Edits to a minibinder against a DjlA N-terminal domain

An aspartate, flanked by leucines on an exposed helix, marks this site on a co-chaperone DjlA N-terminal domain-containing protein from Planctomycetia. All structures and binding effects described here were computed, not measured.

Target sequence: MATIQGIAGSKEAAIIARIVHPEKDDAPDDDIARAMLRLSLDQSDLDRLHELVVKNQDDALTPAEKTELESYLRISLMIDLMHAKALCTLKKHG

Starting binder, 86 residues: SRQEIIIEEIEIFLQNFIEKLKKFPPTKNNKSFFEDFADELVALFRKLSKETRKKAKELAVKMLSENGLNEARDVFVEAIEELEKE

Co-folded model of the target and the binder:
Amino acid sequence: MATIQGIAGSKEAAIIARIVHPEKDDAPDDDIARAMLRLSLDQSDLDRLHELVVKNQDDALTPAEKTELESYLRISLMIDLMHAKALCTLKKHG
Amino acid sequence: SRQEIIIEEIEIFLQNFIEKLKKFPPTKNNKSFFEDFADELVALFRKLSKETRKKAKELAVKMLSENGLNEARDVFVEAIEELEKE
């Protein structure tokens, strides 16, 4: 996964986002949608993200930590997209 | 309809994005992050008909403005205006 290597640019995140938003048919089936809702940052990643946000507020990030924070924020953006698509899929089956 | 489902996806994505930024506010000069956000939002807009894009744009701008996300809004508006020229 691109998140464990640190993302240097937006191209990798865009590619991953397209994987979760197939171009031909935007709706995953219900089983995939439910799995997508379970994907989230684990607790150690949430703790690290919080640490980086606090350092950012204090203007204490190193350049490497700025890159790390950007990677977390991009992955969080992809999670937002997955959850939105999954919720829409499950709602339309009502 | 598919158009209505895509609009709902856009709205939920924006709600999730806004809630995340309340917890993890970006620093000043996070233009690249807002450009990535705008690219993803424009990708959702590409799935909409031209007539539906107008209403969806008004919704997105309103949601971002009402939540104080003016930089994200401005980056999105610039990006969607390029799509509108196609």

That aspartate is target D80. The binder's first helix lay across it, a loop reached target L49 and V53, and the second helix met target L73, R74, L77 and L81. Each trial edited the best design so far, called the parent. Residues belong to the binder unless labelled as the target's.

1. Predicted effect on affinity of E8→L with F13→L: strongly detrimental. On the first helix, E8 had formed a salt bridge with target K91, while F13 lay against target L77, D80 and L81. Leucine offers neither the charge nor the broad ring, but the complex could not be modelled reliably, and neither edit could be blamed alone.

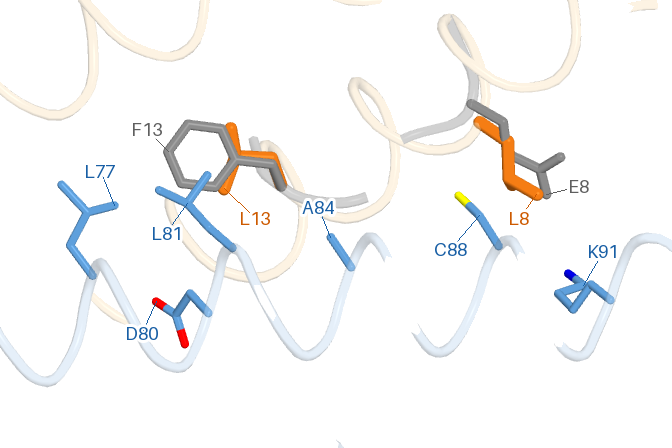
E8→L and F13→L near target L77, D80, L81 and K91, with old side chains gray, new ones orange and target residues blue. Each close-up shows one of several predicted models, with close polar atoms joined by dashes; the text goes by what most predictions agree on, which may be fewer bonds.

2. With K20→R, predicted binding improved. Arginine kept this first-helix position's salt bridge to target D80, packed against that residue, and added a hydrogen bond to the backbone of target S76. Its broad guanidinium group probably served both partners better than lysine's single amine. This design became the parent.

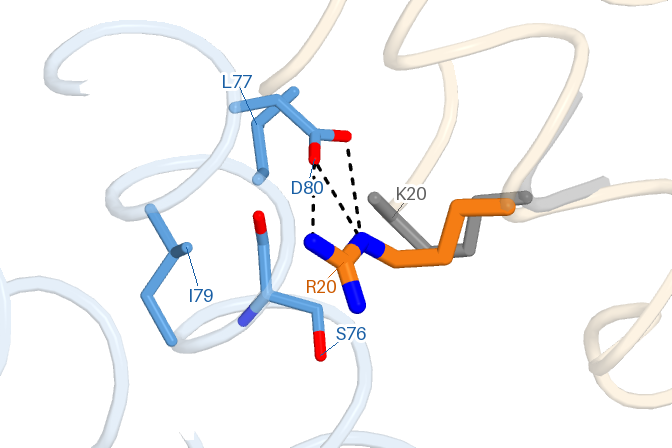
K20→R beside target S76 and D80.

3. Our model estimated that N16→E with F24→I left binding about the same. On the first helix, glutamate traded a hydrogen bond to target D80's backbone for one to target H83, and brought a like charge near D80. In the loop, isoleucine kept target L49 but lost H50 and V53. Gains and losses may have cancelled, and the parent stayed.

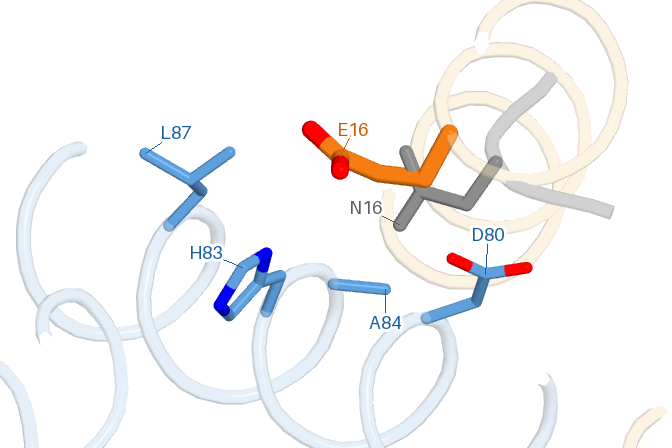
N16→E beside target D80 and H83.

4. For R20→Y with F33→Y, the expected effect on affinity was a large loss. Y20 hydrogen-bonded to target S76 but gave up the salt bridge to target D80; Y33, on the second helix, reached target L77 as well as L73. The binder shifted, breaking E9's salt bridge and N16's hydrogen bond. The new packing apparently could not replace those polar links.

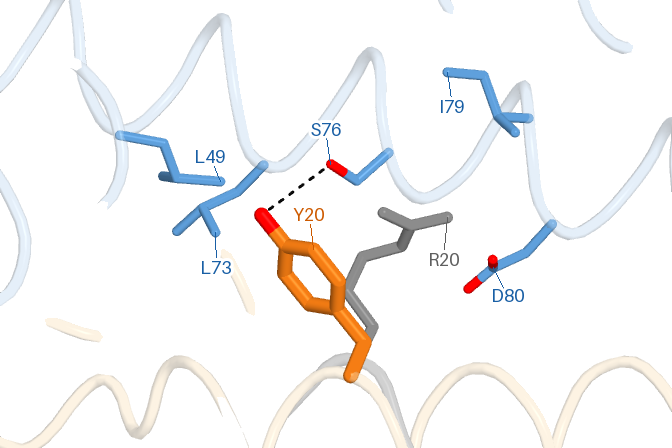
R20→Y among target L49, L73, S76 and D80.

5. After F24→Y, modelled binding was essentially unchanged. The ring still rested on target L49 and V53, though no longer on H50. The added hydroxyl brought no apparent benefit, and F24 was retained.

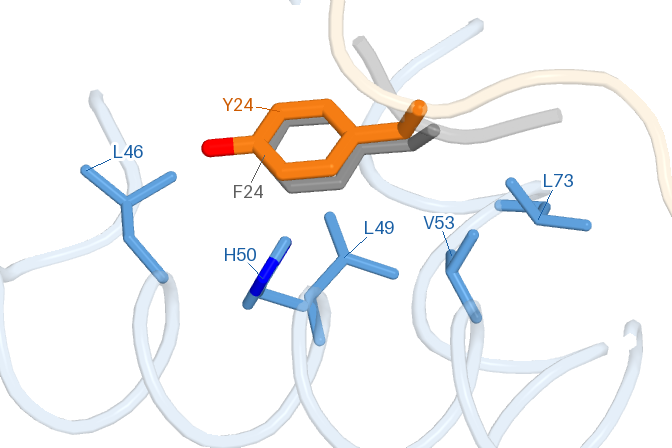
F24→Y near target L49, H50 and V53.

6. The model estimated that D36→N made little difference to binding. This second-helix residue lost its salt bridge with target R74, and the neutral amide only grazed target R74 and L77. That charge pair therefore seemed dispensable, although the parent kept it.

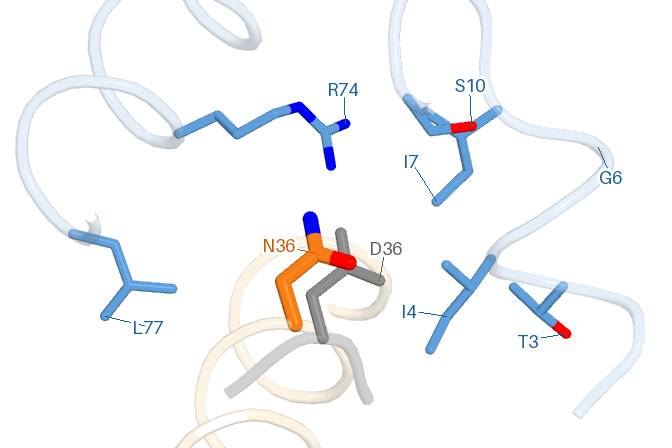
D36→N near target R74 and L77.

7. The computed effect of E9→M with F13→L on affinity was severely detrimental. Methionine removed the first-helix charge that paired with target K85, and no trustworthy binding arrangement emerged. F13→L was shared with trial 1, which cast suspicion on losing the ring, but both trials also removed a salt bridge.

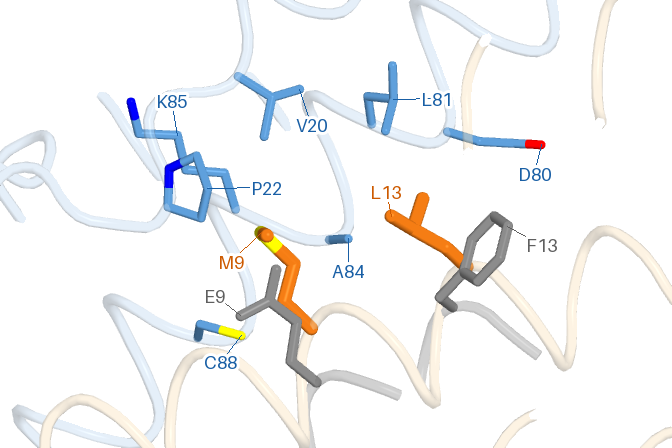
E9→M and F13→L near target D80, L81, A84 and K85.

8. With D36→E, predicted binding held steady. The longer acid kept the salt bridge and packed against target R74, while K47 gained a salt bridge to target D25. These additions brought no clear advantage, so the parent remained.

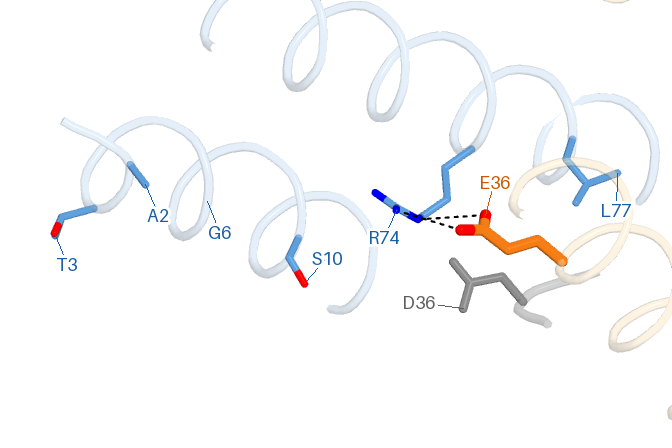
D36→E near target R74 and L77.

9. Our model estimated that N16→M with K28→H diminished binding. Methionine lay over target D80, H83 and A84 but could not keep asparagine's hydrogen bond. Loop residue 28 only brushed the target around N56, before and after. The lost bond may have mattered, but the edits were not separated.

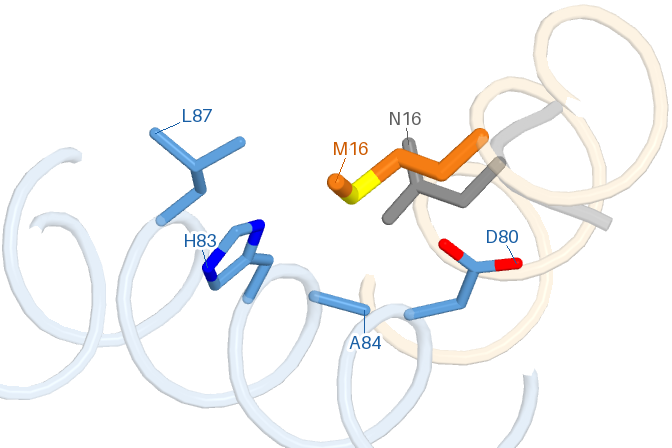
N16→M beside target D80, H83 and A84.

10. For N16→M with F37→H, the predicted effect on affinity was a steep decline, with no dependable model of the complex. F37, on the second helix, had covered target L77. Since N16→M had done less harm in trial 9, a smaller, polar ring against that leucine was the likelier culprit.

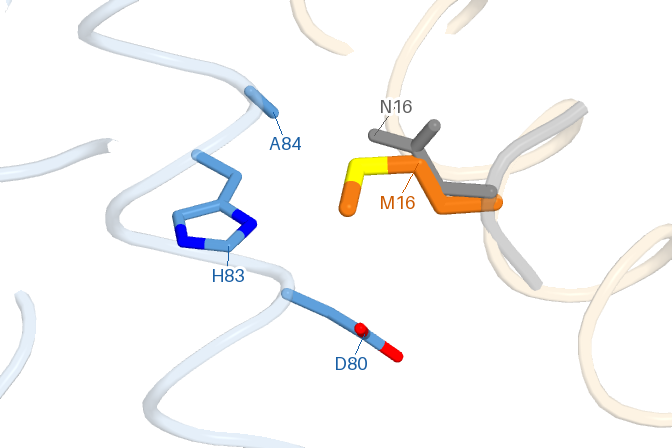
N16→M near target D80, H83 and A84.

11. After N16→Y, expected binding deteriorated. Tyrosine extended to target H83 and L87 but lost the hydrogen bond to target D80's backbone. As a lone edit, it showed that reaching more of the surface need not help; the rigid ring may have fitted poorly.

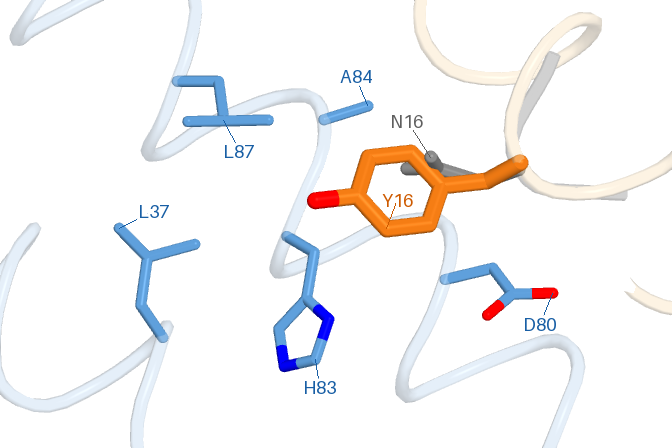
Y16 from the N16→Y edit near target D80, H83 and L87.

12. The model estimated that E19→K left binding much as it was. Neither side chain at this first-helix position made lasting contact with the target, which plausibly explained why reversing the charge mattered so little. The edit was not kept.

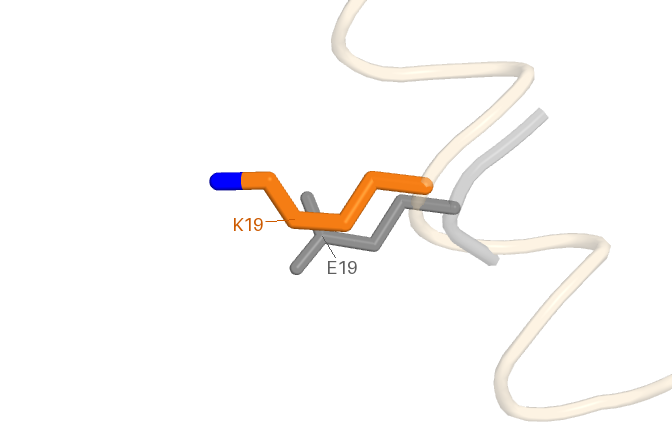
E19→K, with no target residue close enough to be drawn.

13. Predicted effect on affinity of F17→N with P25→L: strongly detrimental. F17, on the first helix, had packed against target L77, whereas P25 only skimmed target V53 and Q57. The new complex could not be placed with confidence. A polar amide facing leucine and a loop deprived of proline's rigidity were both possible causes.

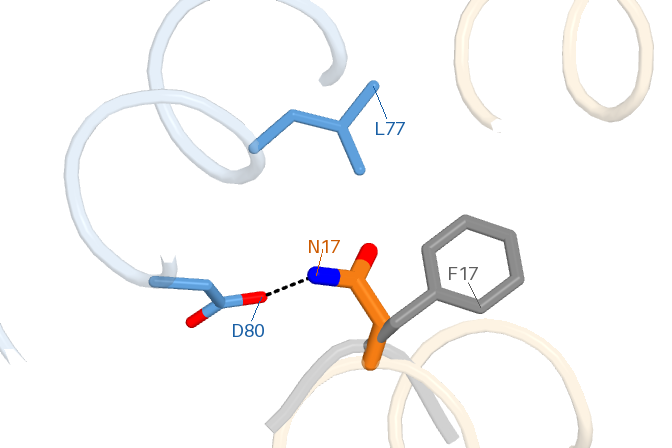
F17→N near target L77 and D80.

14. With R20→L and L44→W, modelled binding fell sharply, and no reliable arrangement was found. Leucine could not reproduce arginine's bonds to target S76 and D80, while tryptophan added bulk at a second-helix position just within reach of target L81. As in trial 4, losing arginine was suspect but not isolated.

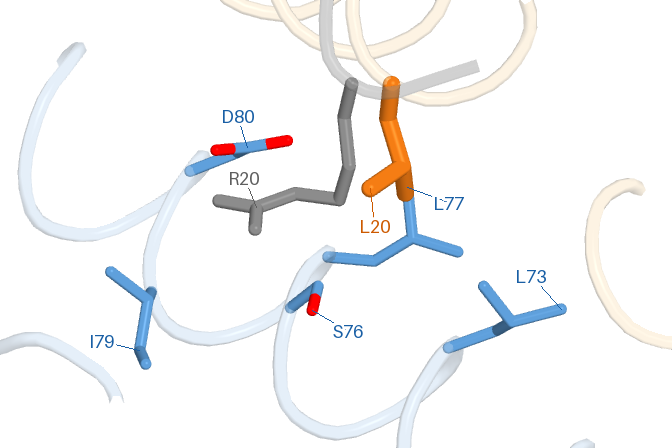
R20→L near target S76 and D80.

15. Our model estimated that F17→I did not appreciably change binding. Isoleucine preserved the contact with target L77 and also touched target D80. Read beside trial 13, this suggested that position 17 needed hydrophobic character more than a ring. The parent kept F17.

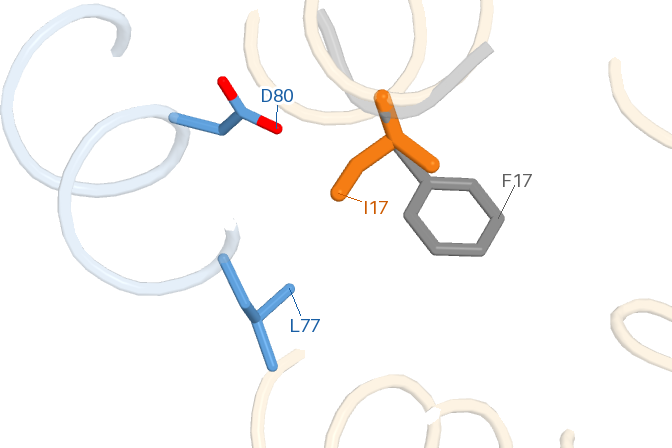
F17→I beside target L77 and D80.

16. For N16→L with T27→D, the computed effect on affinity was beneficial. Leucine exchanged the backbone hydrogen bond for packing on target D80, H83 and A84, while loop residue 27 remained at the fringe of target N56. Leucine favors helices and is less flexible than methionine, which may have helped. However, methionine had touched the same residues, so contacts did not explain the gain, and T27→D may have contributed. Both edits entered the new parent.

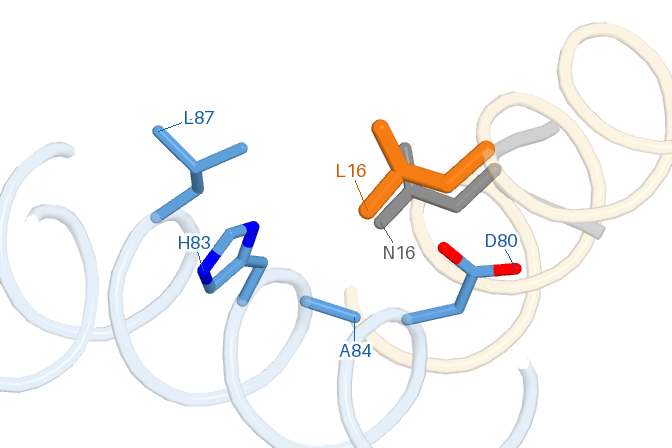
N16→L beside target D80, H83 and A84.

17. After E40→L, predicted binding weakened. On the second helix, E40 had paired with target R74 while packing on target M78 and L81. Leucine only grazed target A13, I16 and L77, and the binder shifted, with F13 leaving target L77 as F33 reached it. Glutamate probably helped hold the helices in register.

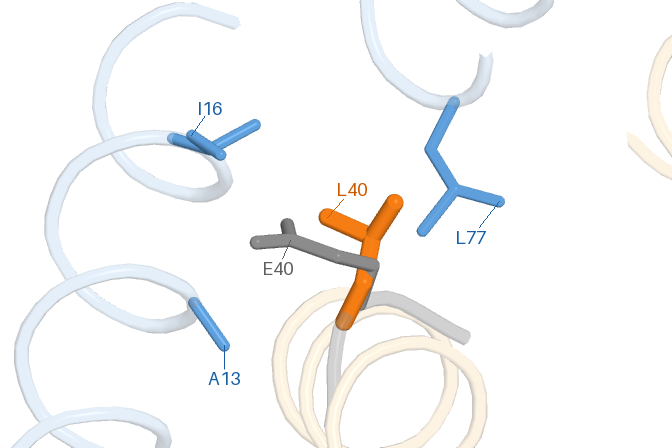
E40→L near target A13, I16 and L77, with the old binder laid onto the new pose.

18. The model estimated that S49→D had no real effect on binding. This loop position made no persistent target contact with either side chain, so the new charge had no evident partner. The parent was retained.

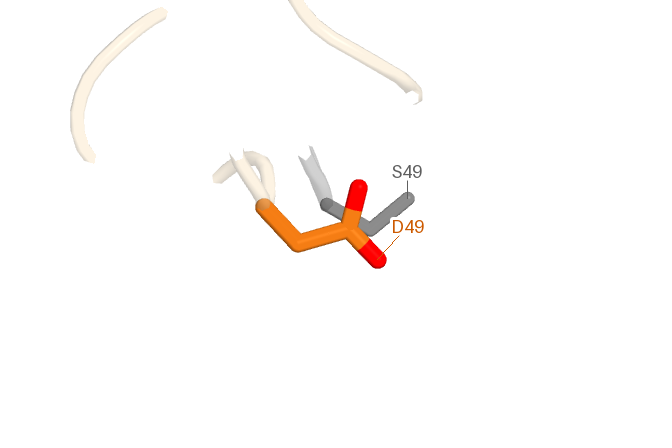
S49→D, with no target residue close enough to be drawn.

19. For L16→F with F24→Y, the expected effect on affinity was detrimental. F16 added a contact with target L87, Y24 kept its loop contacts, and S32 gained a hydrogen bond to target R74. Because F24→Y had been neutral on the earlier parent, the ring at 16 was the likelier liability, echoing trial 11.

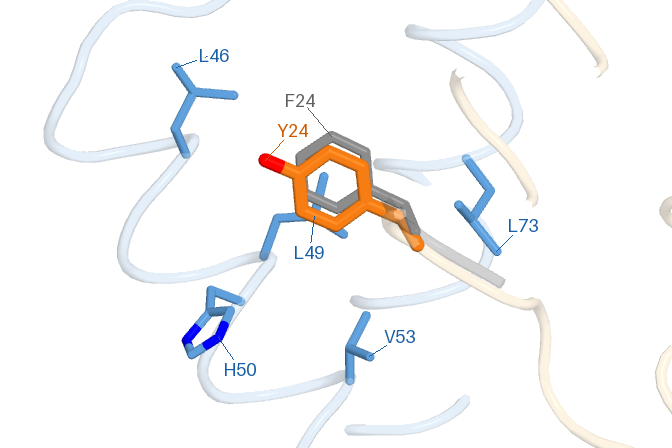
F24→Y near target L49, H50 and V53.

The best design came from trial 16 and carried K20→R, N16→L and T27→D. It was predicted to bind far better than the start, with a confidently modelled interface.

Final sequence: SRQEIIIEEIEIFLQLFIERLKKFPPDKNNKSFFEDFADELVALFRKLSKETRKKAKELAVKMLSENGLNEARDVFVEAIEELEKE

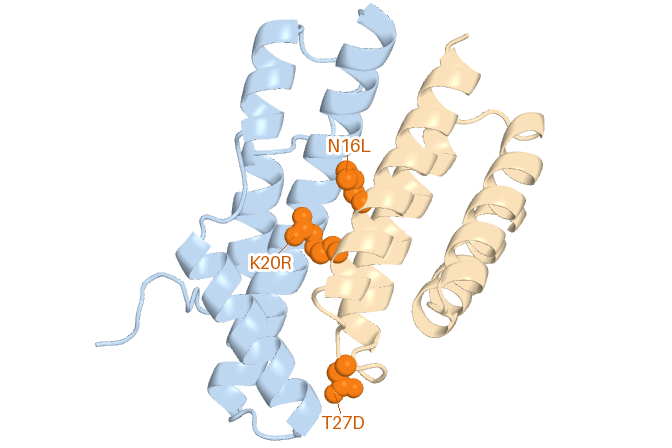
The final complex, with the target pale blue, the binder pale orange and the side chains that differ from the start as orange spheres.

The predictions favor a hydrophobic core bordered by charge pairs. Around target L77 and L81, they favor keeping F13 and F37, with phenylalanine or isoleucine at 17. Target D80 and S76 are best met by arginine at 20, and the neighboring patch at target H83 and A84 by leucine at 16, though that leucine was tested only alongside D27. Glutamate at 40 suits target R74, and E8 and E9 are worth keeping opposite target K91 and K85, although their roles were never isolated. Positions 19, 24, 36 and 49 tolerated the changes tried. The predictions argue against aromatic rings at 16 and removing the charge at 40 and, less certainly, against uncharged residues at 20, a smaller side chain at 13, or polar ones at 17 and 37.